# Designing an antibody Fv against a Brevundimonas DUF4376 domain-containing protein

Target sequence: MPLTLNDALLAPGHPFTVGDIQYPANVLDLWPRADLEALGLVWVDPPADPEPTLEEAKTAARASVRAKRWESHIVVTFNGVAFASDDTAATRLVAAISARQIAQAMGLEAATATAGWEAKDGAMVPMTLNDQRGLLLAGVAKTQAAFNRQAELMGEIDAAETVEAVNAIDQDTGWPE

Starting Fv (heavy chain H: and light chain L:, each numbered sequentially): VH: EVQLVQSGAEVKKPGASVKVSCKASGYNITTALMYWVRQAPGQGLEWIGEIDPKDGETNFNEKFKSRATLTVDTSTSTAYLELSSLRSEDTAVYYCARKGLDDYWGQGTLVTVSS VL: DIQMTQSPSSLSASVGDRVTITCKASQNIWTSLAWFQQKPGKAPKGLIRSASSLQSGVPSRFSGSGSGTDFTLTISSLQPEDFATYYCQQYDDPPATFGQGTKVEIK

Folding the sequences together gives this model.
């Protein structure tokens, strides 16, 4: 906490004067609080942080909306099981689907064959090619809904003309479930 | 190069069984599914079932499931279709076929069921 | 079971004609569709797999398109050797059902 003398903020690391007596700077670090108070030193709260500018508030709001969008679609429930549906998971799933389409067209694998796919809880779920296609579409639909909601909120942020309007935007609803 | 050669024509009485063979050459029979199709005179193609020669797993058209058996003898590179409790409507040409980059079909086996 | 319905059941055409055959699945089969050609007394011959991928040695006048439930085989300029019966087959879910066939005859 900053320290004042006669309502003036003391510069840390500098000597100060009370009456005709100059005190070395290390007195502020070494003396008990009671002795400092007896000199007339007063502990004060630091100044409040400045209010954000409109552009600072918008930048913070946009970052918050992007984070909520991310959280709203990185997991998808498919057939009662939660799976990762972030970009990395979607890429792996597309690769698996593509390879299995080729294998089935070439007769290397039956349509009923299953491959284990890791759920969010670490369980290996047996999935046919069509199960994996269903999972991909569920994740894509959720992701698209999340980006559509983000675009709506970004439009509201862009249109806001005051910090109060930015802070009134409801960022917590309208995300895919 | 790839060939599927089937056994010869059969004449059977109602209630009998037939076993059609399909000998594969020019590839390793365990590398691809083998499937069976039949065609009654003047009719279209009807899928009977398929077998994975690696593990013997099968899938059947429900119409045949109770009467059809598919097997593969990997030591002789030969697939078999056995159809029991034959009826006159089972009269058809029976084909074996393999998927791959290209499809390969046997020449067909005529099975005639008559009293 | 997935029903496969071909249209038309037969058609008459002249050499050089563009021929279009359609195949409709009773449910989504993605692109798990093959086309076959069969001439009298012969085994079927595979033309197309995965809805649109030509098999080896199949002339480029043959093409396939579609996904989901609606599929098309096109012969861009019919040749004398193309007079045959054509079948579609789905392989998305057993049984791997065929369409009823489309007979292409000389006009």
């Amino acid at each position: 906490m900053p320290l004042t003398l006669n309502d003036a903020l003391l510069a840390p690391g500098h000597p100060f004067t009370v009456g005709d007596i100059q005190y070395p700077a290390n007195v502020l670090d070494l003396w008990p609080r009671a002795d400092l108070e007896a000199l007339g030193l007063v502990w004060v709260d630091p100044p409040a942080d400045p209010e954000p500018t409109l552009e600072e508030a918008k930048t913070a709001a946009r970052a918050s909306v992007r984070a909520k969008r991310w959280e709203s679609h990185i997991v998808v429930t498919f057939n009662g099981v939660a799976f990762a549906s972030d970009d990395t998971a979607a890429t792996r799933l597309v690769a698996a689907i593509s390879a299995r389409q080729i294998a089935q067209a070439m007769g290397l694998e039956a349509a009923t064959a299953t491959a284990g796919w890791e759920a969010k809880d670490g369980a290996m779920v047996p999935m046919t090619l069509n199960d994996q296609r269903g999972l991909l579409l569920a994740g894509v639909a959720k992701t698209q809904a999340a980006f559509n909601r983000q675009a709506e909120l970004m439009g509201e942020i862009d249109a806001a003309e005051t910090v109060e309007a930015v802070n009134a935007i409801d960022q917590d609803t309208g995300w895919p479930e | 190069e790839v060939q599927l050669v089937q056994s010869g024509a059969e004449v059977k009485k109602p209630g009998a069984s037939v076993k059609v063979s399909c000998k594969a050459s020019g590839y390793n029979i365990t590398t691809a599914l083998m499937y069976w199709v039949r065609q009654a005179p003047g009719q279209g193609l009807e899928w009977i079932g398929e077998i994975d020669p690696k593990d013997g797993e099968t899938n059947f058209n429900e119409k045949f499931k109770s009467r059809a058996t598919l097997t593969v003898d990997t030591s002789t590179s030969t697939a078999y279709l056995e159809l029991s409790s034959l009826r006159s409507e089972d009269t058809a040409v029976y084909y074996c076929a393999r998927k791959g980059l290209d499809d390969y079909w046997g020449q067909g086996t005529l099975v005639t069921v008559s009293s | 079971d997935i029903q496969m319905t071909q249209s038309p059941s037969s058609l008459s055409a002249s050499v050089g004609d563009r021929v279009t055959i359609t195949c409709k699945a009773s449910q989504n089969i993605w692109t798990s569709l093959a086309w076959f050609q069969q001439k009298p007394g012969k085994a079927p011959k595979g033309l197309i797999r995965s809805a649109s991928s030509l098999q080896s040695g199949v002339p480029s006048r043959f093409s396939g398109s579609g996904s989901g439930t609606d599929f098309t085989l096109t012969i861009s300029s019919l040749q004398p050797e193309d007079f045959a019966t054509y079948y579609c087959q789905q392989y998305d879910d057993p049984p791997a059902t065929f369409g009823q066939g489309t007979k292409v005859e000389i006009k």

All structures and outcomes here are model predictions, not experimental measurements.

## Step 1

What follows from mutating H:leucine 33 to phenylalanine?

Result: The variant is inferior by the score, so the starting design remains the reference, the best so far. In CDR-H1, H:Leu33 forms a backbone-to-backbone hydrogen bond with target Gly107 and rests against target Gly107 and Ala110. Phenylalanine yields no reliable pose, perhaps because its ring fits this loop poorly.

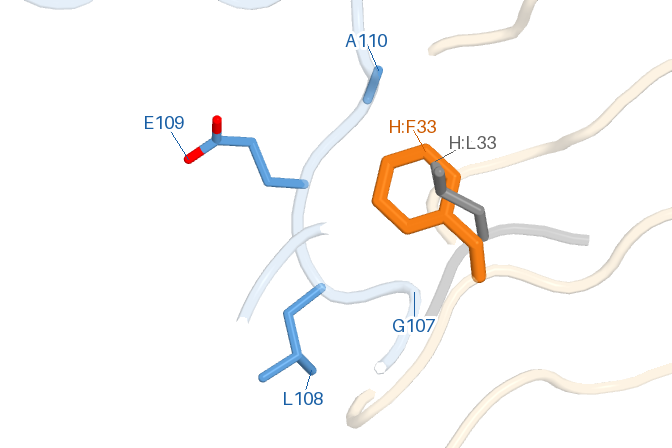
H:leucine 33 (gray) to phenylalanine (orange), beside target Gly107 through Ala110 (blue). Here and below, any dashes link polar atoms that lie close in one sampled model; a bond that most other predictions lack is treated as absent in the text.

## Step 2

How does H:glutamate 57 to serine fare?

Result: The score is essentially unchanged, and the reference stays. Neither residue at this CDR-H2 position keeps a steady contact with the target, which probably explains the indifference.

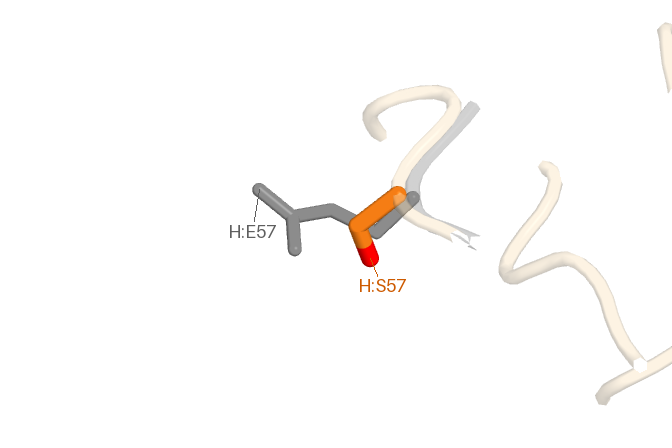
H:glutamate 57 to serine, with no target residue near enough to draw.

## Step 3

What is the effect of H:glycine 100 to glutamate?

Result: The calculation disfavors it. In CDR-H3, the backbone of H:Gly100 hydrogen-bonds to that of target Met106, whereas the variant cannot be placed confidently. So close an approach may need glycine's small size or backbone freedom.

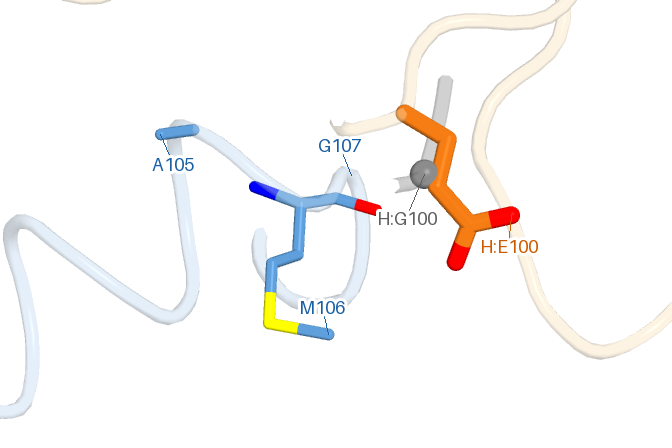
H:glycine 100 to glutamate, near target Ala105, Met106 and Gly107.

## Step 4

What happens when H:leucine 33 to asparagine accompanies L:aspartate 92 to tyrosine?

Result: The pair is inferior by the score. In the reference, H:Leu33 holds the target loop, while L:Asp92 in CDR-L3 hydrogen-bonds to target Asn130 and forms a salt bridge with target Arg133. The variant has no dependable pose. Losing nonpolar packing, negative charge or both could be responsible.

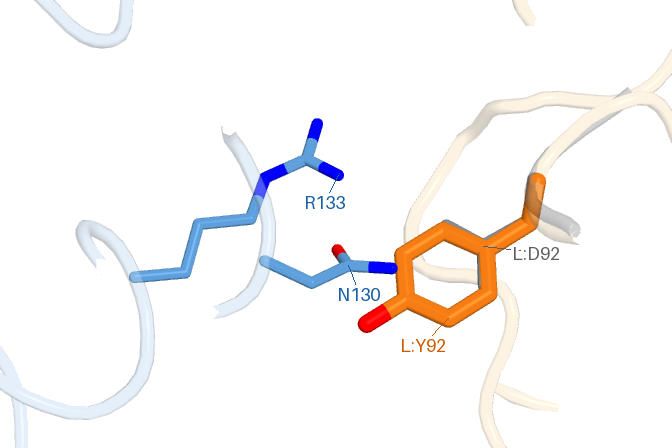
L:aspartate 92 to tyrosine, overlaid on the reference pose near target Asn130 and Arg133.

## Step 5

How does H:alanine 32 to histidine compare with the reference?

Result: It is favored by the calculation and becomes the reference. Alanine only grazes target Gly107, but histidine lies against target Leu108, suggesting that its ring reaches nonpolar surface a methyl group cannot. Elsewhere, H:Lys54 gains a hydrogen bond to the backbone of target Leu108, and H:Leu101 gains packing against target Ala105.

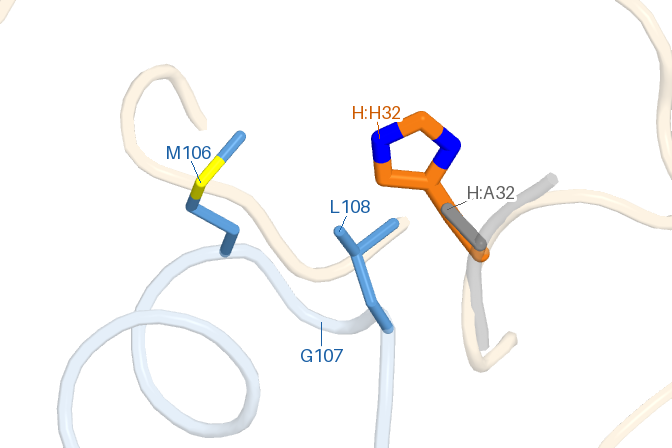
H:alanine 32 to histidine, beside target Met106, Gly107 and Leu108.

## Step 6

What does H:lysine 99 to proline do?

Result: Superior by the score, this variant is the new reference. Lysine rests against target Gly107, whereas proline merely brushes target Met106 and Gly107, and H:His32 now packs against that glycine. Proline's own contacts do not explain the gain; its ring may steady CDR-H3 in a suitable shape.

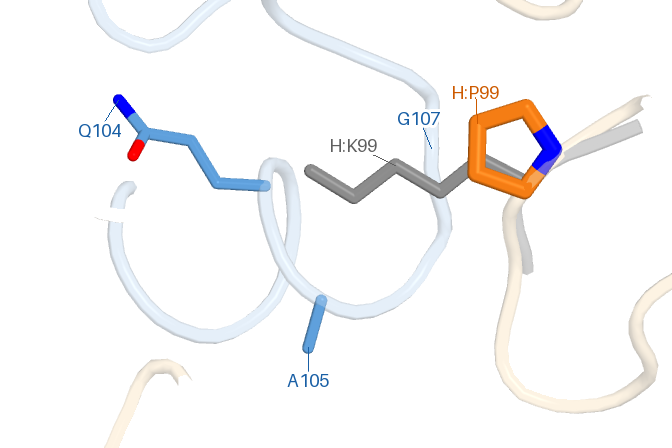
H:lysine 99 to proline, near target Gln104, Ala105 and Gly107.

## Step 7

How do H:leucine 33 to alanine and H:glycine 100 to alanine fare together?

Result: They are strongly disfavored by the calculation. In the reference, H:Leu33 nestles against target Gly107, Glu109 and Ala110, and H:Gly100 lightly touches target Ala105 through Gly107. No reliable pose emerges for the variant. One mutation may leave a gap and the other cause crowding, but their effects cannot be separated.

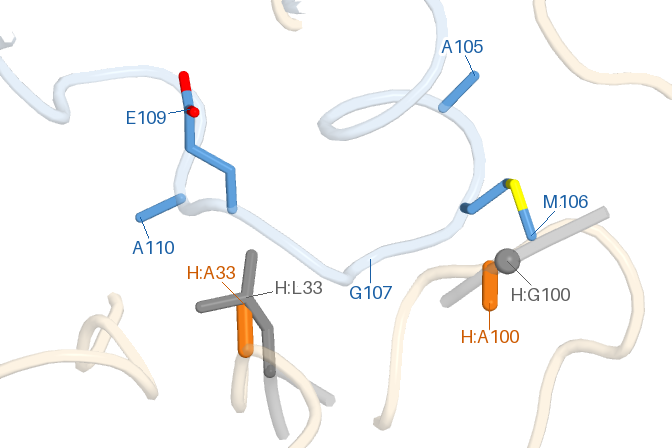
H:leucine 33 and H:glycine 100, each to alanine, with target Ala105 through Gly107, Glu109 and Ala110.

## Step 8

What follows from L:serine 32 to aspartate with L:proline 94 to alanine?

Result: The calculation favors the pair, and both enter the reference. In CDR-L1, serine has no lasting target contact, while aspartate forms a salt bridge with target Arg133. In CDR-L3, proline's packing against target Thr112 gives way to alanine's faint contact with target Ala111 and Thr112.

L:Arg49 gains a hydrogen bond to the backbone of target Ala105, while H:His32 and H:Leu101 lose their packing against target Gly107 and Ala105, respectively. The new charge pair is a plausible contributor, though this step isolates neither mutation.

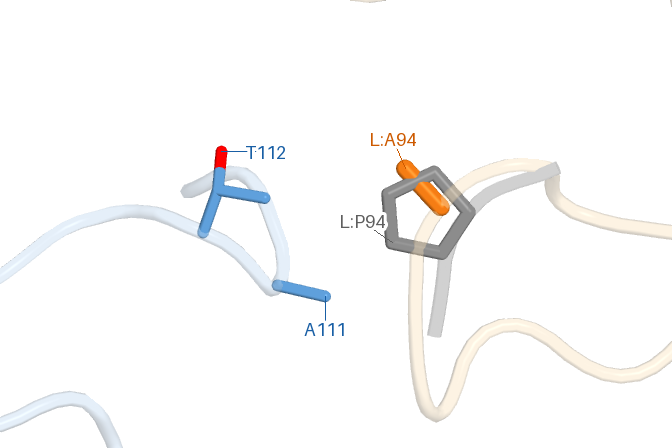
L:proline 94 to alanine, beside target Ala111 and Thr112.

## Step 9

What is the joint effect of L:tryptophan 30 to alanine and L:aspartate 32 to glutamine?

Result: By the score, the variant is inferior. Tryptophan lies against target Arg133 and Leu137, while alanine scarcely reaches target Gln101 and Arg133. Glutamine gives up the salt bridge, instead packing against target Gln101 and hydrogen-bonding to its backbone and to target Gln104.

L:Asp92 loses its hydrogen bonds to target Asn130. H:His32 gains one to the backbone of target Met106, and both H:His32 and H:Pro99 settle against target Gly107. The losses around the target's arginine apparently outweigh these gains.

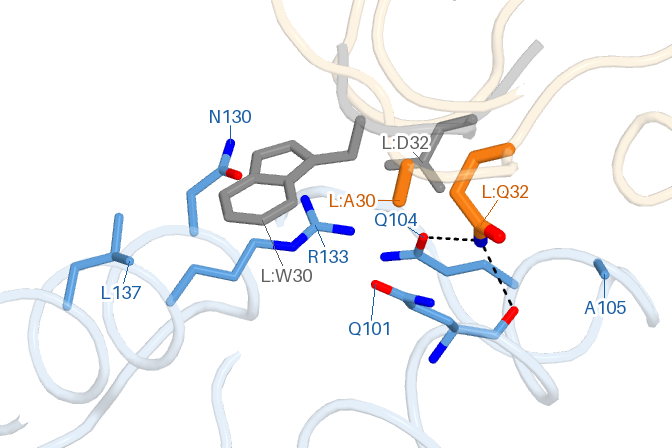
L:tryptophan 30 to alanine and L:aspartate 32 to glutamine, near target Gln101, Gln104, Asn130, Arg133 and Leu137.

## Step 10

What happens with H:glycine 100 to arginine plus L:tryptophan 30 to valine?

Result: This combination is far inferior by the score. Glycine's close approach to target Met106 and tryptophan's packing against target Arg133 and Leu137 give way to an uncertain pose. Arginine may be too bulky, valine too small, or both.

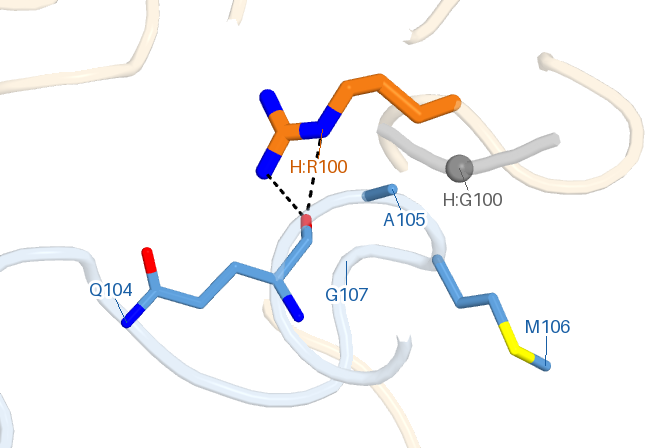
H:glycine 100 to arginine, beside target Gln104 through Gly107.

## Step 11

How does H:leucine 33 to glycine fare?

Result: The calculation strongly disfavors it. Glycine could in principle keep the backbone hydrogen bond to target Gly107, yet the variant has no trustworthy pose. This suggests that leucine's side chain matters, by packing against the target loop or restraining its own backbone.

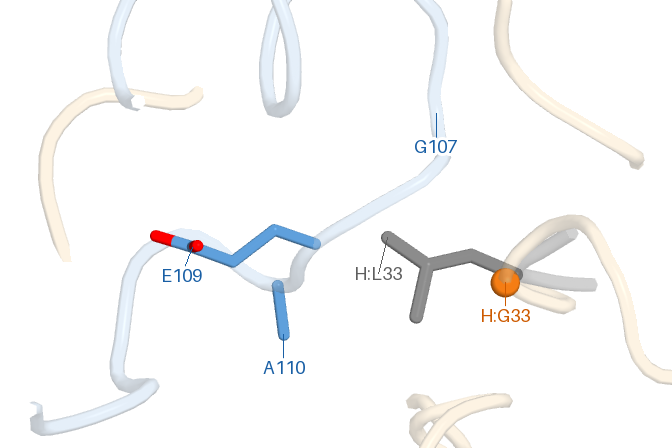
H:leucine 33 to glycine, near target Gly107, Glu109 and Ala110.

## Step 12

What does L:aspartate 92 to glutamate do?

Result: Glutamate is inferior by the score. It keeps the hydrogen bonds to target Asn130 and adds packing there, while H:His32 regains packing against target Gly107. However, this position's salt bridge to target Arg133 disappears. The longer side chain probably puts the same charge in a less useful place.

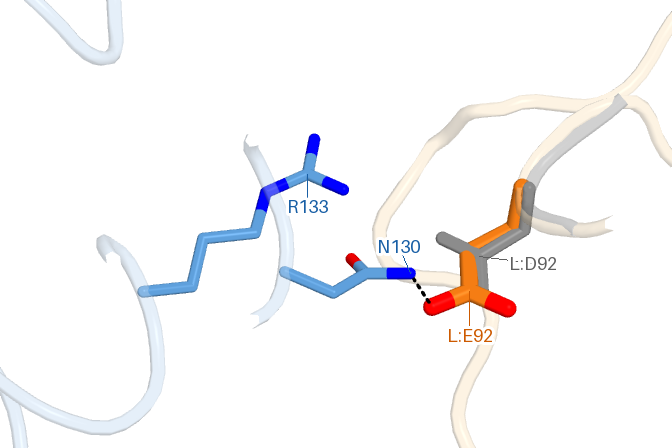
L:aspartate 92 to glutamate, beside target Asn130 and Arg133.

## Step 13

How does H:leucine 33 to isoleucine compare with the reference?

Result: The two are about level by the score, so leucine stays. Isoleucine preserves the backbone hydrogen bond and the packing against target Gly107, Glu109 and Ala110. An aliphatic side chain of this size seems to serve with either branching pattern.

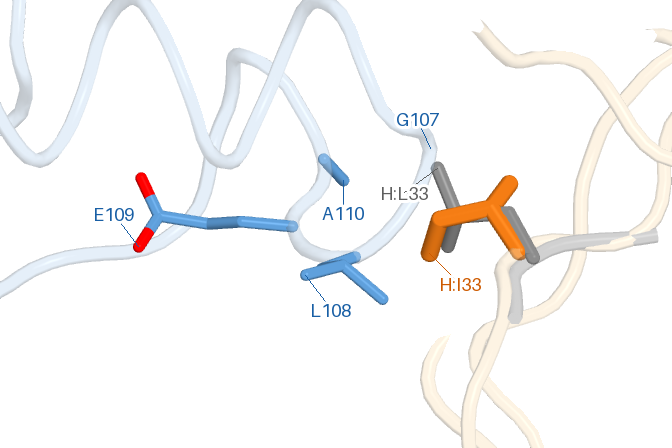
H:leucine 33 to isoleucine, beside target Gly107 through Ala110.

## Step 14

What follows from L:aspartate 32 to asparagine?

Result: It is heavily disfavored by the calculation. The salt bridge vanishes, leaving only glancing contact with target Gln101 and Arg133, and L:Arg49 loses its hydrogen bond to target Ala105. New contacts do not compensate: H:Pro99 and H:Leu101 pack against target Gly107 and Ala105, respectively, and L:Thr31 hydrogen-bonds to target Gln101.

Asparagine nearly matches aspartate in shape, so charge is the likely difference. Glutamine, also neutral, may soften that loss in step 9 through its own hydrogen bonds.

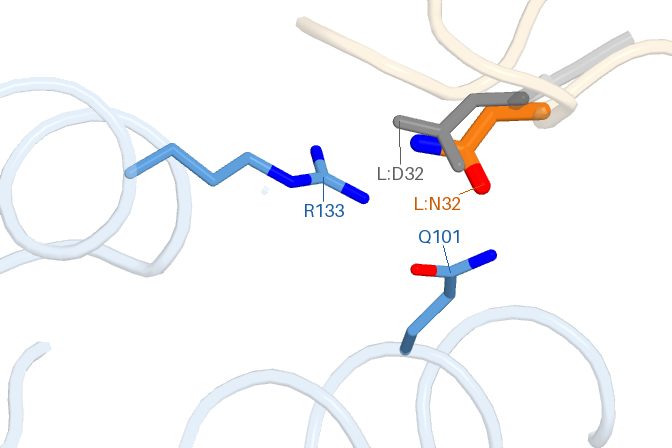
L:aspartate 32 to asparagine, near target Gln101 and Arg133.

## Step 15

What is the effect of L:tryptophan 30 to aspartate?

Result: By the score, the variant is far inferior. Tryptophan covers target Arg133 and Leu137, whereas aspartate gives no reliable pose. Despite the nearby positive charge, this position appears to prefer a broad nonpolar surface, and another carboxylate might repel L:Asp32 and L:Asp92.

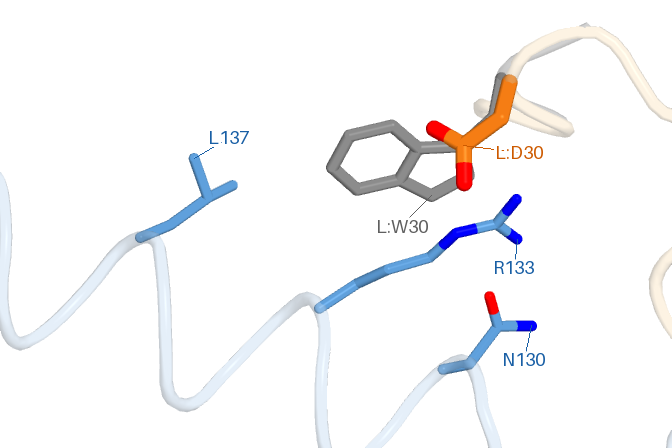
L:tryptophan 30 to aspartate, overlaid on the reference pose near target Asn130, Arg133 and Leu137.

## What the predictions favor

The best design is the reference from step 8, far superior to the start by the score and with a confidently predicted interface. Its new residues are H:His32, H:Pro99, L:Asp32 and L:Ala94.

Final sequence: VH: EVQLVQSGAEVKKPGASVKVSCKASGYNITTHLMYWVRQAPGQGLEWIGEIDPKDGETNFNEKFKSRATLTVDTSTSTAYLELSSLRSEDTAVYYCARPGLDDYWGQGTLVTVSS VL: DIQMTQSPSSLSASVGDRVTITCKASQNIWTDLAWFQQKPGKAPKGLIRSASSLQSGVPSRFSGSGSGTDFTLTISSLQPEDFATYYCQQYDDAPATFGQGTKVEIK

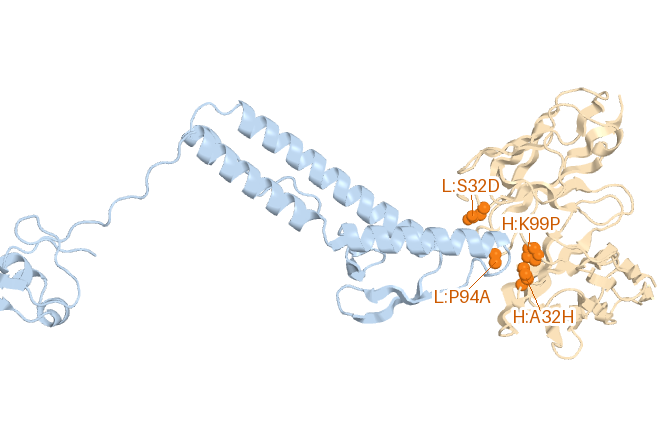
The final complex, with the target pale blue, the binder pale orange and the mutated side chains as orange spheres.

Along the target loop from Gly107 to Thr112, the predictions favor leucine or isoleucine at H:33, histidine at H:32 against target Leu108, and proline nearby at H:99. H:Asn59 hydrogen-bonds to target Thr112, while H:Leu101, L:Arg49 and L:Tyr91 meet the adjoining helix end, though none of these is varied.

On the target helix bearing Asn130, Arg133 and Leu137, they favor tryptophan at L:30 and aspartates at L:32 and L:92, both paired with the arginine.

They argue against shrinking H:33 or making it aromatic, neutralizing L:Asp32, lengthening L:Asp92, trading L:Trp30 for a small residue, and replacing H:Gly100.